Biochemist: The target is acylphosphatase from Roseivivax: MAEIAAKVTVRGKVQGVGYRAYVQEKAAGAHVRGWVRNAEDGSVEALLAGEALDIEKVVQEMRGGPSGAQVEDVQSAPASTDEARGCKDLVVRQ

The starting nanobody is: QVQLVESGGGLVQAGGSLRLSCAASGSIFSGNYMGWYRQAPGKQRELVAAISKGGDKGYADSVKGRFTLSRDNAKNTVYLQMNSLKPEDTAVYYCNVLARDAYWGQGTQVTVSS

A model of the two together, with the target as the first chain:
Amino acid sequence: MAEIAAKVTVRGKVQGVGYRAYVQEKAAGAHVRGWVRNAEDGSVEALLAGEALDIEKVVQEMRGGPSGAQVEDVQSAPASTDEARGCKDLVVRQ
Amino acid sequence: QVQLVESGGGLVQAGGSLRLSCAASGSIFSGNYMGWYRQAPGKQRELVAAISKGGDKGYADSVKGRFTLSRDNAKNTVYLQMNSLKPEDTAVYYCNVLARDAYWGQGTQVTVSS
């Protein structure tokens, strides 16, 4: 199946708790590429590109988060794979 | 505005078959990849099957070989043929645009008795 992309926004106590590294770990295990960053509003934003079922696995892991996080909300929307251009794995961005 | 309508659910014995339908608005259908999701009581909603605009398909391991997706572009409709049904397939089934966690329909209940 062709690659798709999803933009995912995670809210709660999710910055400063190892969340971005957690997403990198789960994405690598699921063969999902893209980027993850801390947003100014306190959320974590990720762009996930890969096969639909692999992206779903990563999103499910993101609902739990690492042990230090308190995930209150996870939202996703379709995105263009062009937003992951140049990403060979899941990279941390500013 | 109603974007997606699921239908075709019902009560069926294990080993039986059902065909689910998802009627979508033309703008939703023509511009997007579509998926079927299911949610059993007390569980998270999960993607079980996906289809691209060009007809490429993907299935969760739990349904491979038993479920088949198809699309009818003239009717803006996606179908999920479910064969060899098992009690663990019991759930409310929803269709949606892939990666979209919004604008969910009412879904259609599938109940598989042993």
């Amino acid at each position: 199946m062709a690659e798709i992309a999803a933009k995912v926004t995670v809210r709660g106590k999710v910055q400063g708790v190892g969340y971005r590294a957690y997403v990198q770990e789960k994405a690598a295990g699921a063969h999902v590429r893209g980027w993850v960053r801390n947003a100014e509003d306190g959320s974590v934003e990720a762009l996930l590109a890969g096969e639909a079922l692999d992206i779903e696995k990563v999103v499910q892991e993101m609902r739990g988060g690492p042990s230090g996080a308190q995930v209150e909300d996870v939202q996703s929307a379709p995105a263009s794979t062009d937003e992951a251009r140049g990403c060979k794995d899941l990279v941390v961005r500013q | 505005q109603v974007q997606l309508v699921e239908s075709g659910g019902g009560l069926v014995q294990a080993g039986g078959s059902l065909r689910l339908s998802c009627a979508a608005s033309g703008s939703i259908f023509s511009g997007n990849y579509m998926g079927w999701y299911r949610q059993a009581p007390g569980k998270q909603r999960e993607l079980v099957a996906a289809i691209s605009k060009g007809g490429d398909k993907g299935y969760a391991d739990s349904v491979k070989g038993r479920f088949t997706l198809s699309r009818d572009n003239a009717k803006n409709t996606v179908y999920l043929q479910m064969n060899s049904l098992k009690p663990e397939d019991t759930a409310v089934y929803y269709c949606n645009v892939l990666a979209r966690d919004a604008y969910w329909g009412q879904g259609t209940q599938v109940t598989v008795s042993s």

Structural biologist: All structures and binding effects discussed here are inferred by computation, not measured.

Biochemist: Numbering each chain sequentially, the first round puts A99K/D101R into the binder's CDR3. What happens?

Structural biologist: Ala99 rests against target Ala6 and makes backbone hydrogen bonds to Ser76 and Ala77. Binder Asp101 bonds to target Ser76 and forms a salt bridge with Arg63. Predicted binding is greatly reduced, and no reliable pose emerges. Arginine may repel Arg63, and lysine may bury a charge.

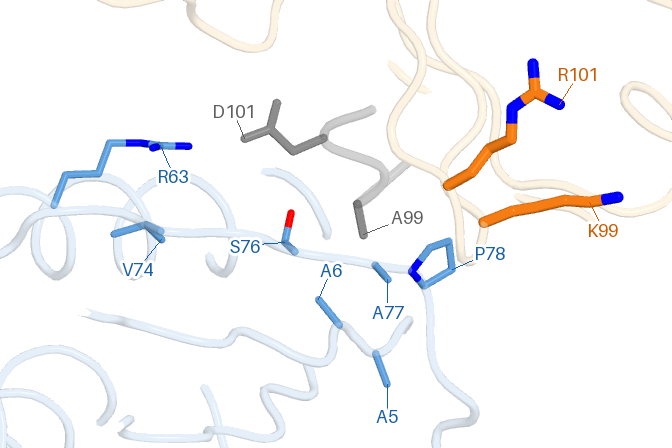
A99K/D101R overlaid on the earlier pose, with old side chains gray, new ones orange and target residues, including Ala6, Arg63 and Ser76, blue. Dashes in these pictures mark polar contacts in a single prediction; the description keeps to bonds found in a majority of the models.

Biochemist: What about L98F/A99K?

Structural biologist: Binder Leu98 contacts target Ile4, next to where Ala99 meets target Ala6. The pair is predicted to be very damaging, leaving the binding mode uncertain. Either the ring's bulk or the lysine's charge could be responsible.

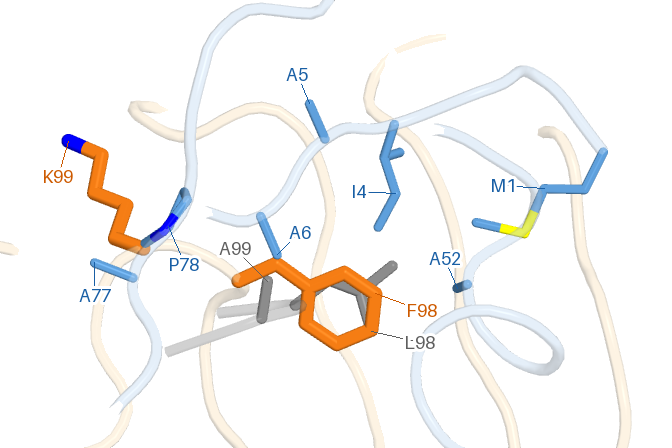
L98F/A99K overlaid on the earlier pose, near target Ile4 and Ala6.

Biochemist: And L98V alone?

Structural biologist: This shortens the side chain lying against target Ile4. Predicted affinity is far lower, with no dependable pose. Valine branches closer to the backbone and may lack leucine's reach.

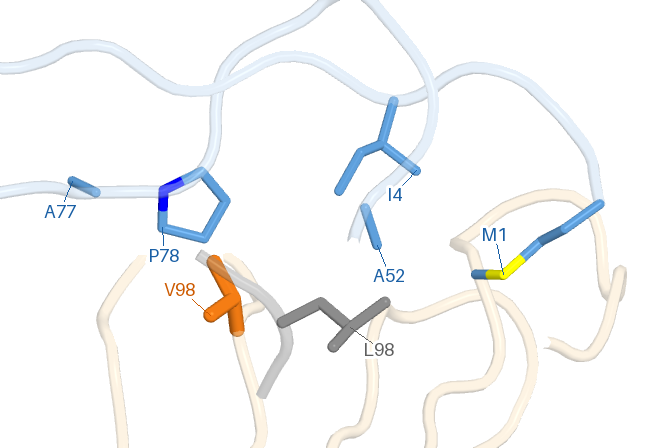
L98V overlaid on the earlier pose, beside target Ile4 and Ala52.

Biochemist: How does A99Q fare?

Structural biologist: It replaces the methyl group facing target Ala6, and the modelled interaction gets much weaker. The binder cannot be placed with confidence, but a polar amide plausibly suits this nonpolar spot poorly.

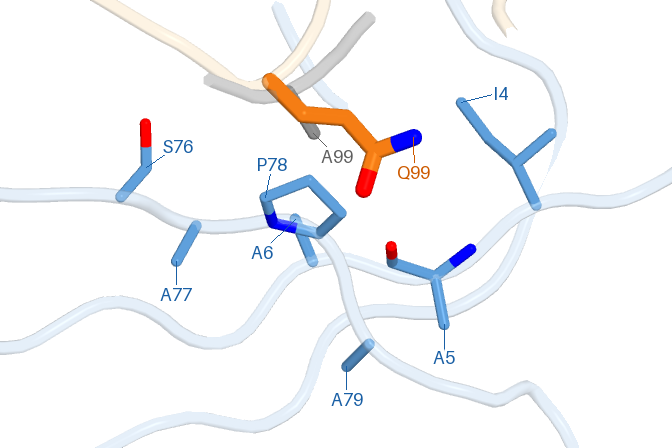
A99Q with target Ala6, Ser76 and Ala77.

Biochemist: What does Y59M/R100M do?

Structural biologist: In CDR2, Tyr59 grazes target Leu53, while CDR3's Arg100 leans on target Pro78. The mutations are expected to reduce affinity sharply. Without a trustworthy pose, contacts cannot tell us which matters.

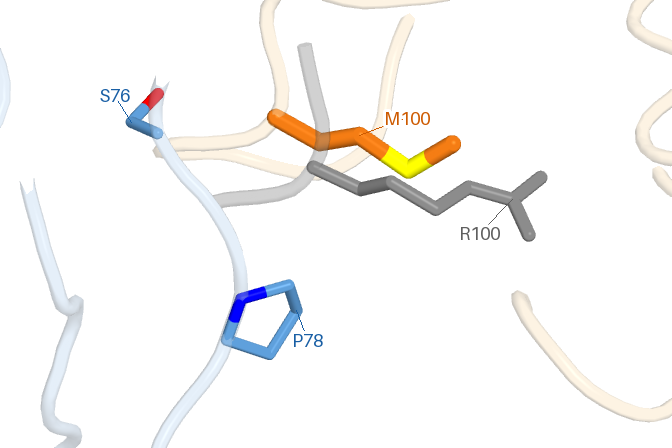
R100M near target Ser76 and Pro78.

Biochemist: And D101V?

Structural biologist: That removes the aspartate paired with target Arg63 and Ser76. Predicted binding is greatly reduced, with no clear pose, so the starting design remains the template. Valine can form neither salt bridges nor side-chain hydrogen bonds, which may explain the loss.

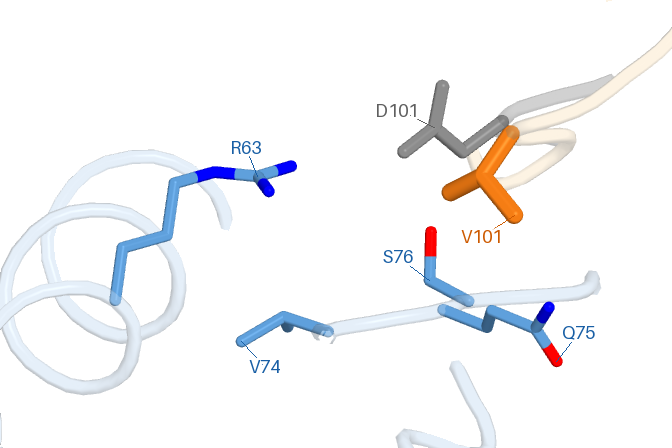
D101V overlaid on the earlier pose, beside target Arg63 and Ser76.

Biochemist: What comes of A50P/R100S?

Structural biologist: Ala50 in CDR2 touches target Met1, and Arg100 lies on target Pro78. Predicted binding is improved, and this becomes the template. Pro50 reaches target Ala52 and Leu53 as well as Met1, so its ring probably fills that nonpolar patch better. Ser100 keeps the Pro78 contact, and binder Asp101 gains hydrogen bonding to target Ser76. This round alone cannot divide the credit.

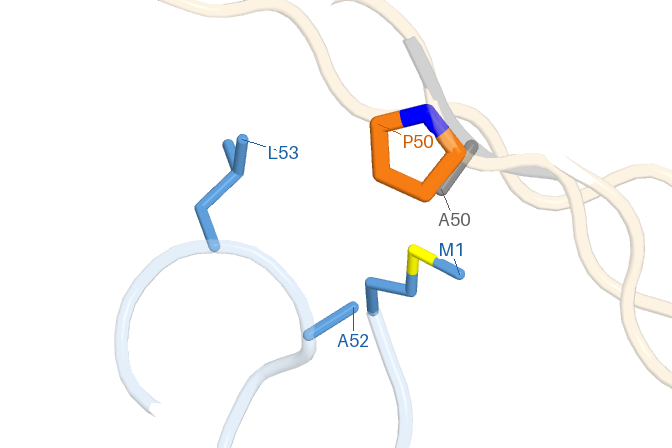
A50P with target Met1, Ala52 and Leu53.

Biochemist: On that template, what about P50A/G58D?

Structural biologist: Pro50 covers that patch, while Gly58, also in CDR2, only brushes target Met1. Predicted affinity is lower. Ala50 retains just Met1, and Asp58 sits near the like charge of target Glu51. Lost packing, perhaps with repulsion, seems to outweigh new contacts from binder Tyr37 to target Glu56 and binder Ser52 to Met1.

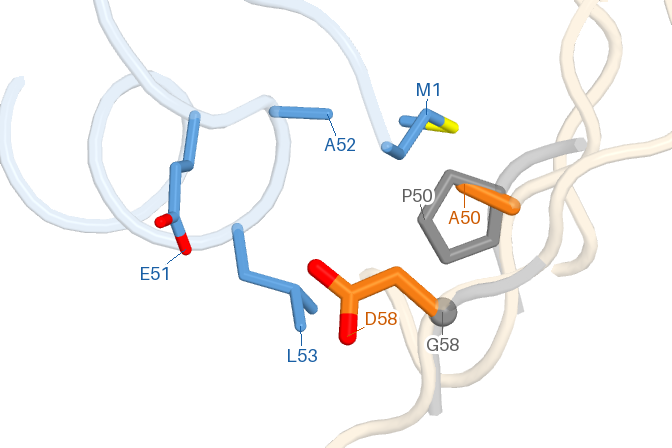
P50A/G58D with target Met1, Glu51, Ala52 and Leu53.

Biochemist: And S100Q?

Structural biologist: Ser100 sits against target Pro78. Glutamine is predicted to be highly damaging and yields no reliable pose. The cause is unclear, since the longer arginine fits here in the starting design.

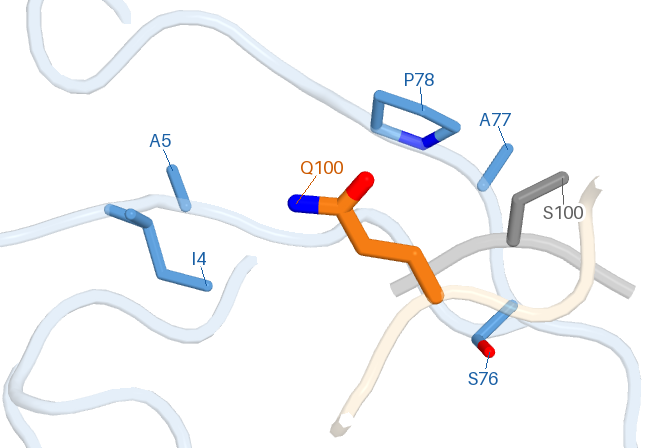
S100Q near target Ser76, Ala77 and Pro78.

Biochemist: What does P50A do by itself?

Structural biologist: It takes away the ring touching target Met1, Ala52 and Leu53, and the modelled interaction gets weaker. Alanine holds only Met1. Some contacts appear elsewhere, but binder Arg45 loses its hydrogen bond to target Gln60, and Asp101 loses some bonding to target Ser76. With Ser100 unchanged, this isolates a predicted benefit of proline, probably its broader packing.

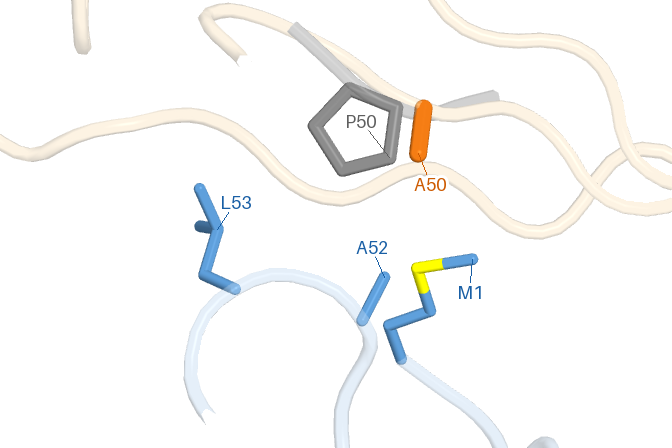
P50A beside target Met1, Ala52 and Leu53.

Biochemist: How about Y33N/P50L?

Structural biologist: Tyr33 in CDR1 lies over target Met1 and Ile4, adjoining the patch under Pro50. Predicted affinity is much lower, and the pose is unresolved. Asparagine may give up nonpolar coverage, or leucine may fit badly where proline sits.

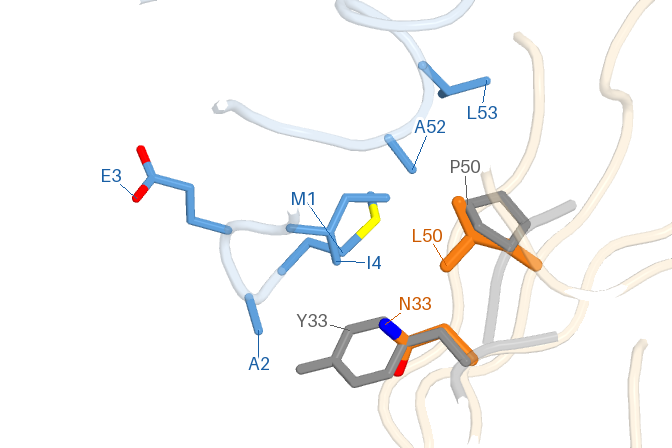
Y33N/P50L with target Met1, Ile4, Ala52 and Leu53.

Biochemist: And Y33V?

Structural biologist: This swaps out the same ring over target Met1 and Ile4, and is expected to reduce affinity. Valine hardly reaches either residue, suggesting that being nonpolar is not enough. Binder Leu98 picks up target Ala52, while Asp101 loses some bonding to target Ser76.

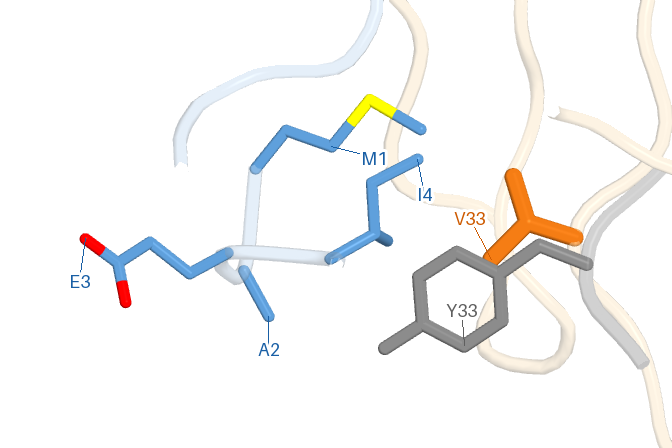
Y33V near target Met1 and Ile4.

Biochemist: What happens with V97T/D101F?

Structural biologist: In CDR3, Val97 skims target Pro78, and Asp101 now engages target Ser76 through both backbone and side chain. The modelled interaction gets far weaker, with no convincing pose. Phenylalanine cannot replace the aspartate's side-chain bonds, a plausible cause, though threonine may contribute.

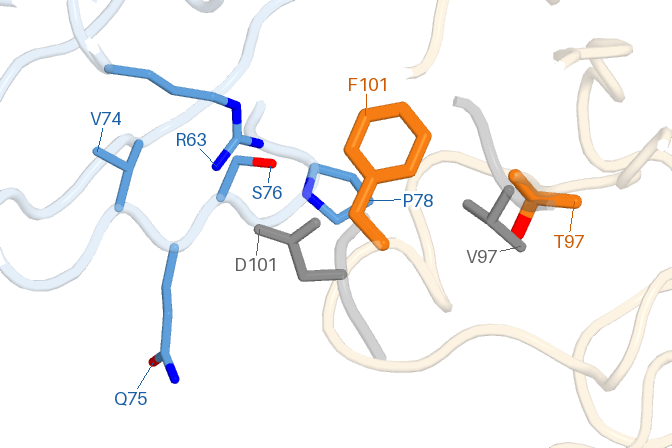
V97T/D101F overlaid on the earlier pose, near target Arg63, Ser76 and Pro78.

Biochemist: And A99M?

Structural biologist: Ala99 still touches target Ala6, with its backbone bonded to Ser76 and Ala77. Methionine is expected to enhance affinity and joins the template. It keeps those contacts and extends to target Ile4, Ala52, Ile55 and Glu56. In the binder framework, Tyr37 gains packing and a hydrogen bond with target Glu56, and Gln44 bonds to the backbone of target Gln60. A flexible, nonpolar chain apparently fills a space between strand and helix that disfavors glutamine's polarity.

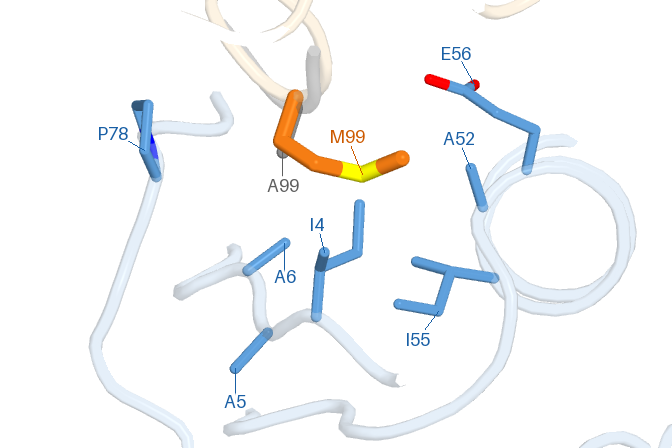
A99M with target Ile4, Ala6, Ala52, Ile55 and Glu56.

Biochemist: From there, what does S52F/V97I do?

Structural biologist: Ser52 in CDR2 has only marginal contact with target Met1, as Val97 does with target Pro78. Predicted binding is greatly reduced. Phe52 reaches target Ile4 and Ile97 stays peripheral, but binder Tyr33 and Pro50 both lose their packing against Met1. The new ring may displace more useful contacts than it adds, although neither mutation is isolated.

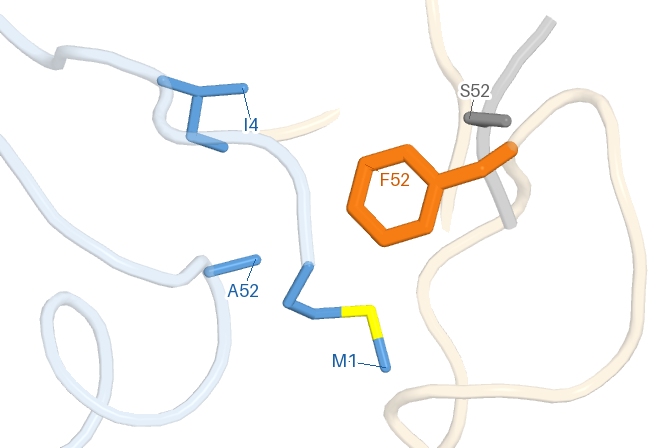
S52F near target Met1, Ile4 and Ala52.

Biochemist: What about G58L?

Structural biologist: Gly58 lies at the fringe of target Met1 and Leu53. Leucine is predicted to be very damaging. It merely grazes those residues and Glu51, while binder Tyr33 loses target Met1 and binder Tyr37 loses target Glu56. A side chain here may nudge the binder out of position.

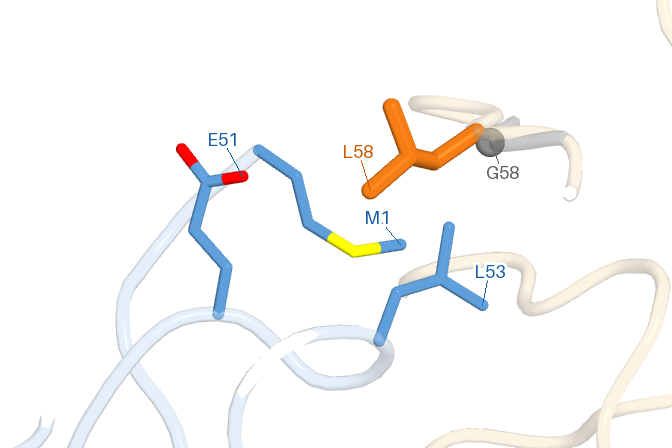
G58L with target Met1, Glu51 and Leu53.

Biochemist: And Y33I?

Structural biologist: The template's Tyr33 still covers target Met1 and Ile4. With isoleucine, predicted affinity is far lower. It scarcely meets either, and although binder Leu98 gains target Ala52, framework contacts with target Glu56 and Gln60 are lost. Like valine, it probably lacks the ring's reach and breadth.

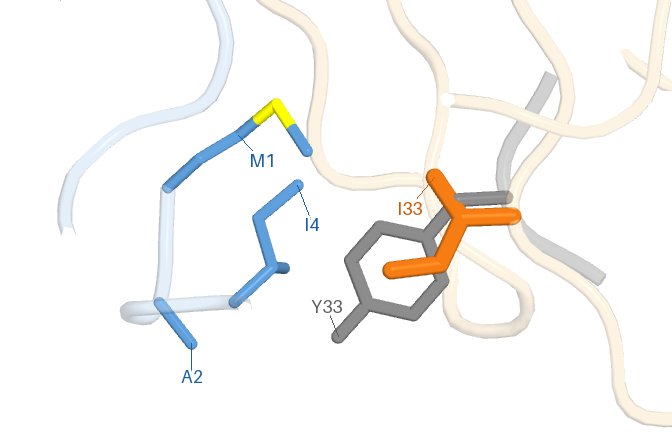
Y33I beside target Met1, Ala2 and Ile4.

Biochemist: How does P50V/D56N fare?

Structural biologist: Pro50 spans target Met1, Ala52 and Leu53, while CDR2's Asp56 just brushes Met1. The modelled interaction gets much weaker. Val50 misses Leu53, Asn56 remains marginal, and binder Tyr37 and Gln44 lose their hydrogen bonds to target Glu56 and Gln60. Proline's shape may help seat the binder, but an effect of Asn56 cannot be excluded.

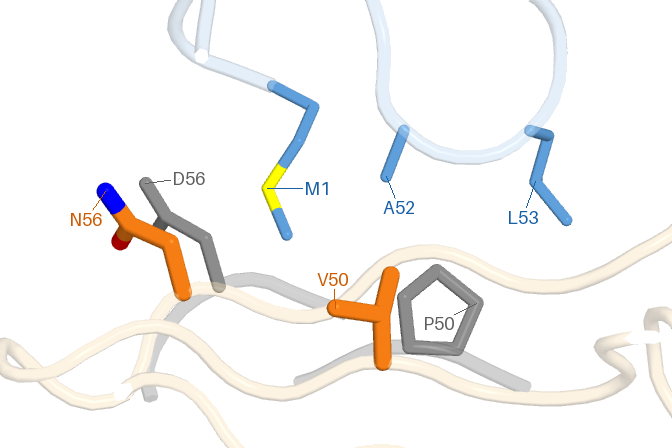
P50V/D56N with target Met1, Ala52 and Leu53.

Biochemist: Which design is best overall?

Structural biologist: The one carrying A50P/A99M/R100S. Its predicted binding is greatly improved over the start, with moderate confidence in the modelled interface. Its sequence is: QVQLVESGGGLVQAGGSLRLSCAASGSIFSGNYMGWYRQAPGKQRELVAPISKGGDKGYADSVKGRFTLSRDNAKNTVYLQMNSLKPEDTAVYYCNVLMSDAYWGQGTQVTVSS

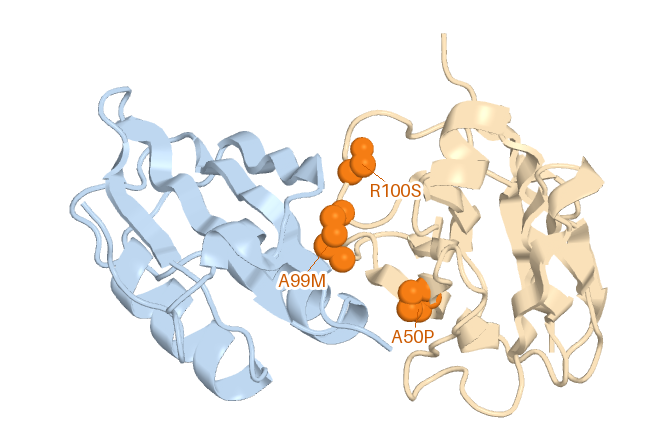
The whole final complex, with the target pale blue, the binder pale orange and the A50P/A99M/R100S side chains as orange spheres.

Biochemist: So what does this target want from a binder?

Structural biologist: The predictions favor closely fitted nonpolar coverage of target Met1, Ile4 and Ala6 and the helix around Ala52. On the binder, that means a broad aromatic ring at 33, compact proline at 50, leucine at 98 and long, flexible methionine at 99, with framework Leu47 also against the helix.

Polar contacts border that patch. The backbone of binder Met99 bonds to target Ser76 and Ala77, binder Asp101 also holds Ser76, and binder Ser100 rests on target Pro78. Framework Tyr37 bonds to target Glu56, and framework Gln44 and Arg45 to target Gln60.

The predictions disfavor glutamine at binder positions 99 or 100, smaller branched side chains at 33 or 98, and replacing Pro50, Gly58 or Asp101. Lysine at 99 and a bulky ring at 52 also look risky, though each appears only alongside another mutation.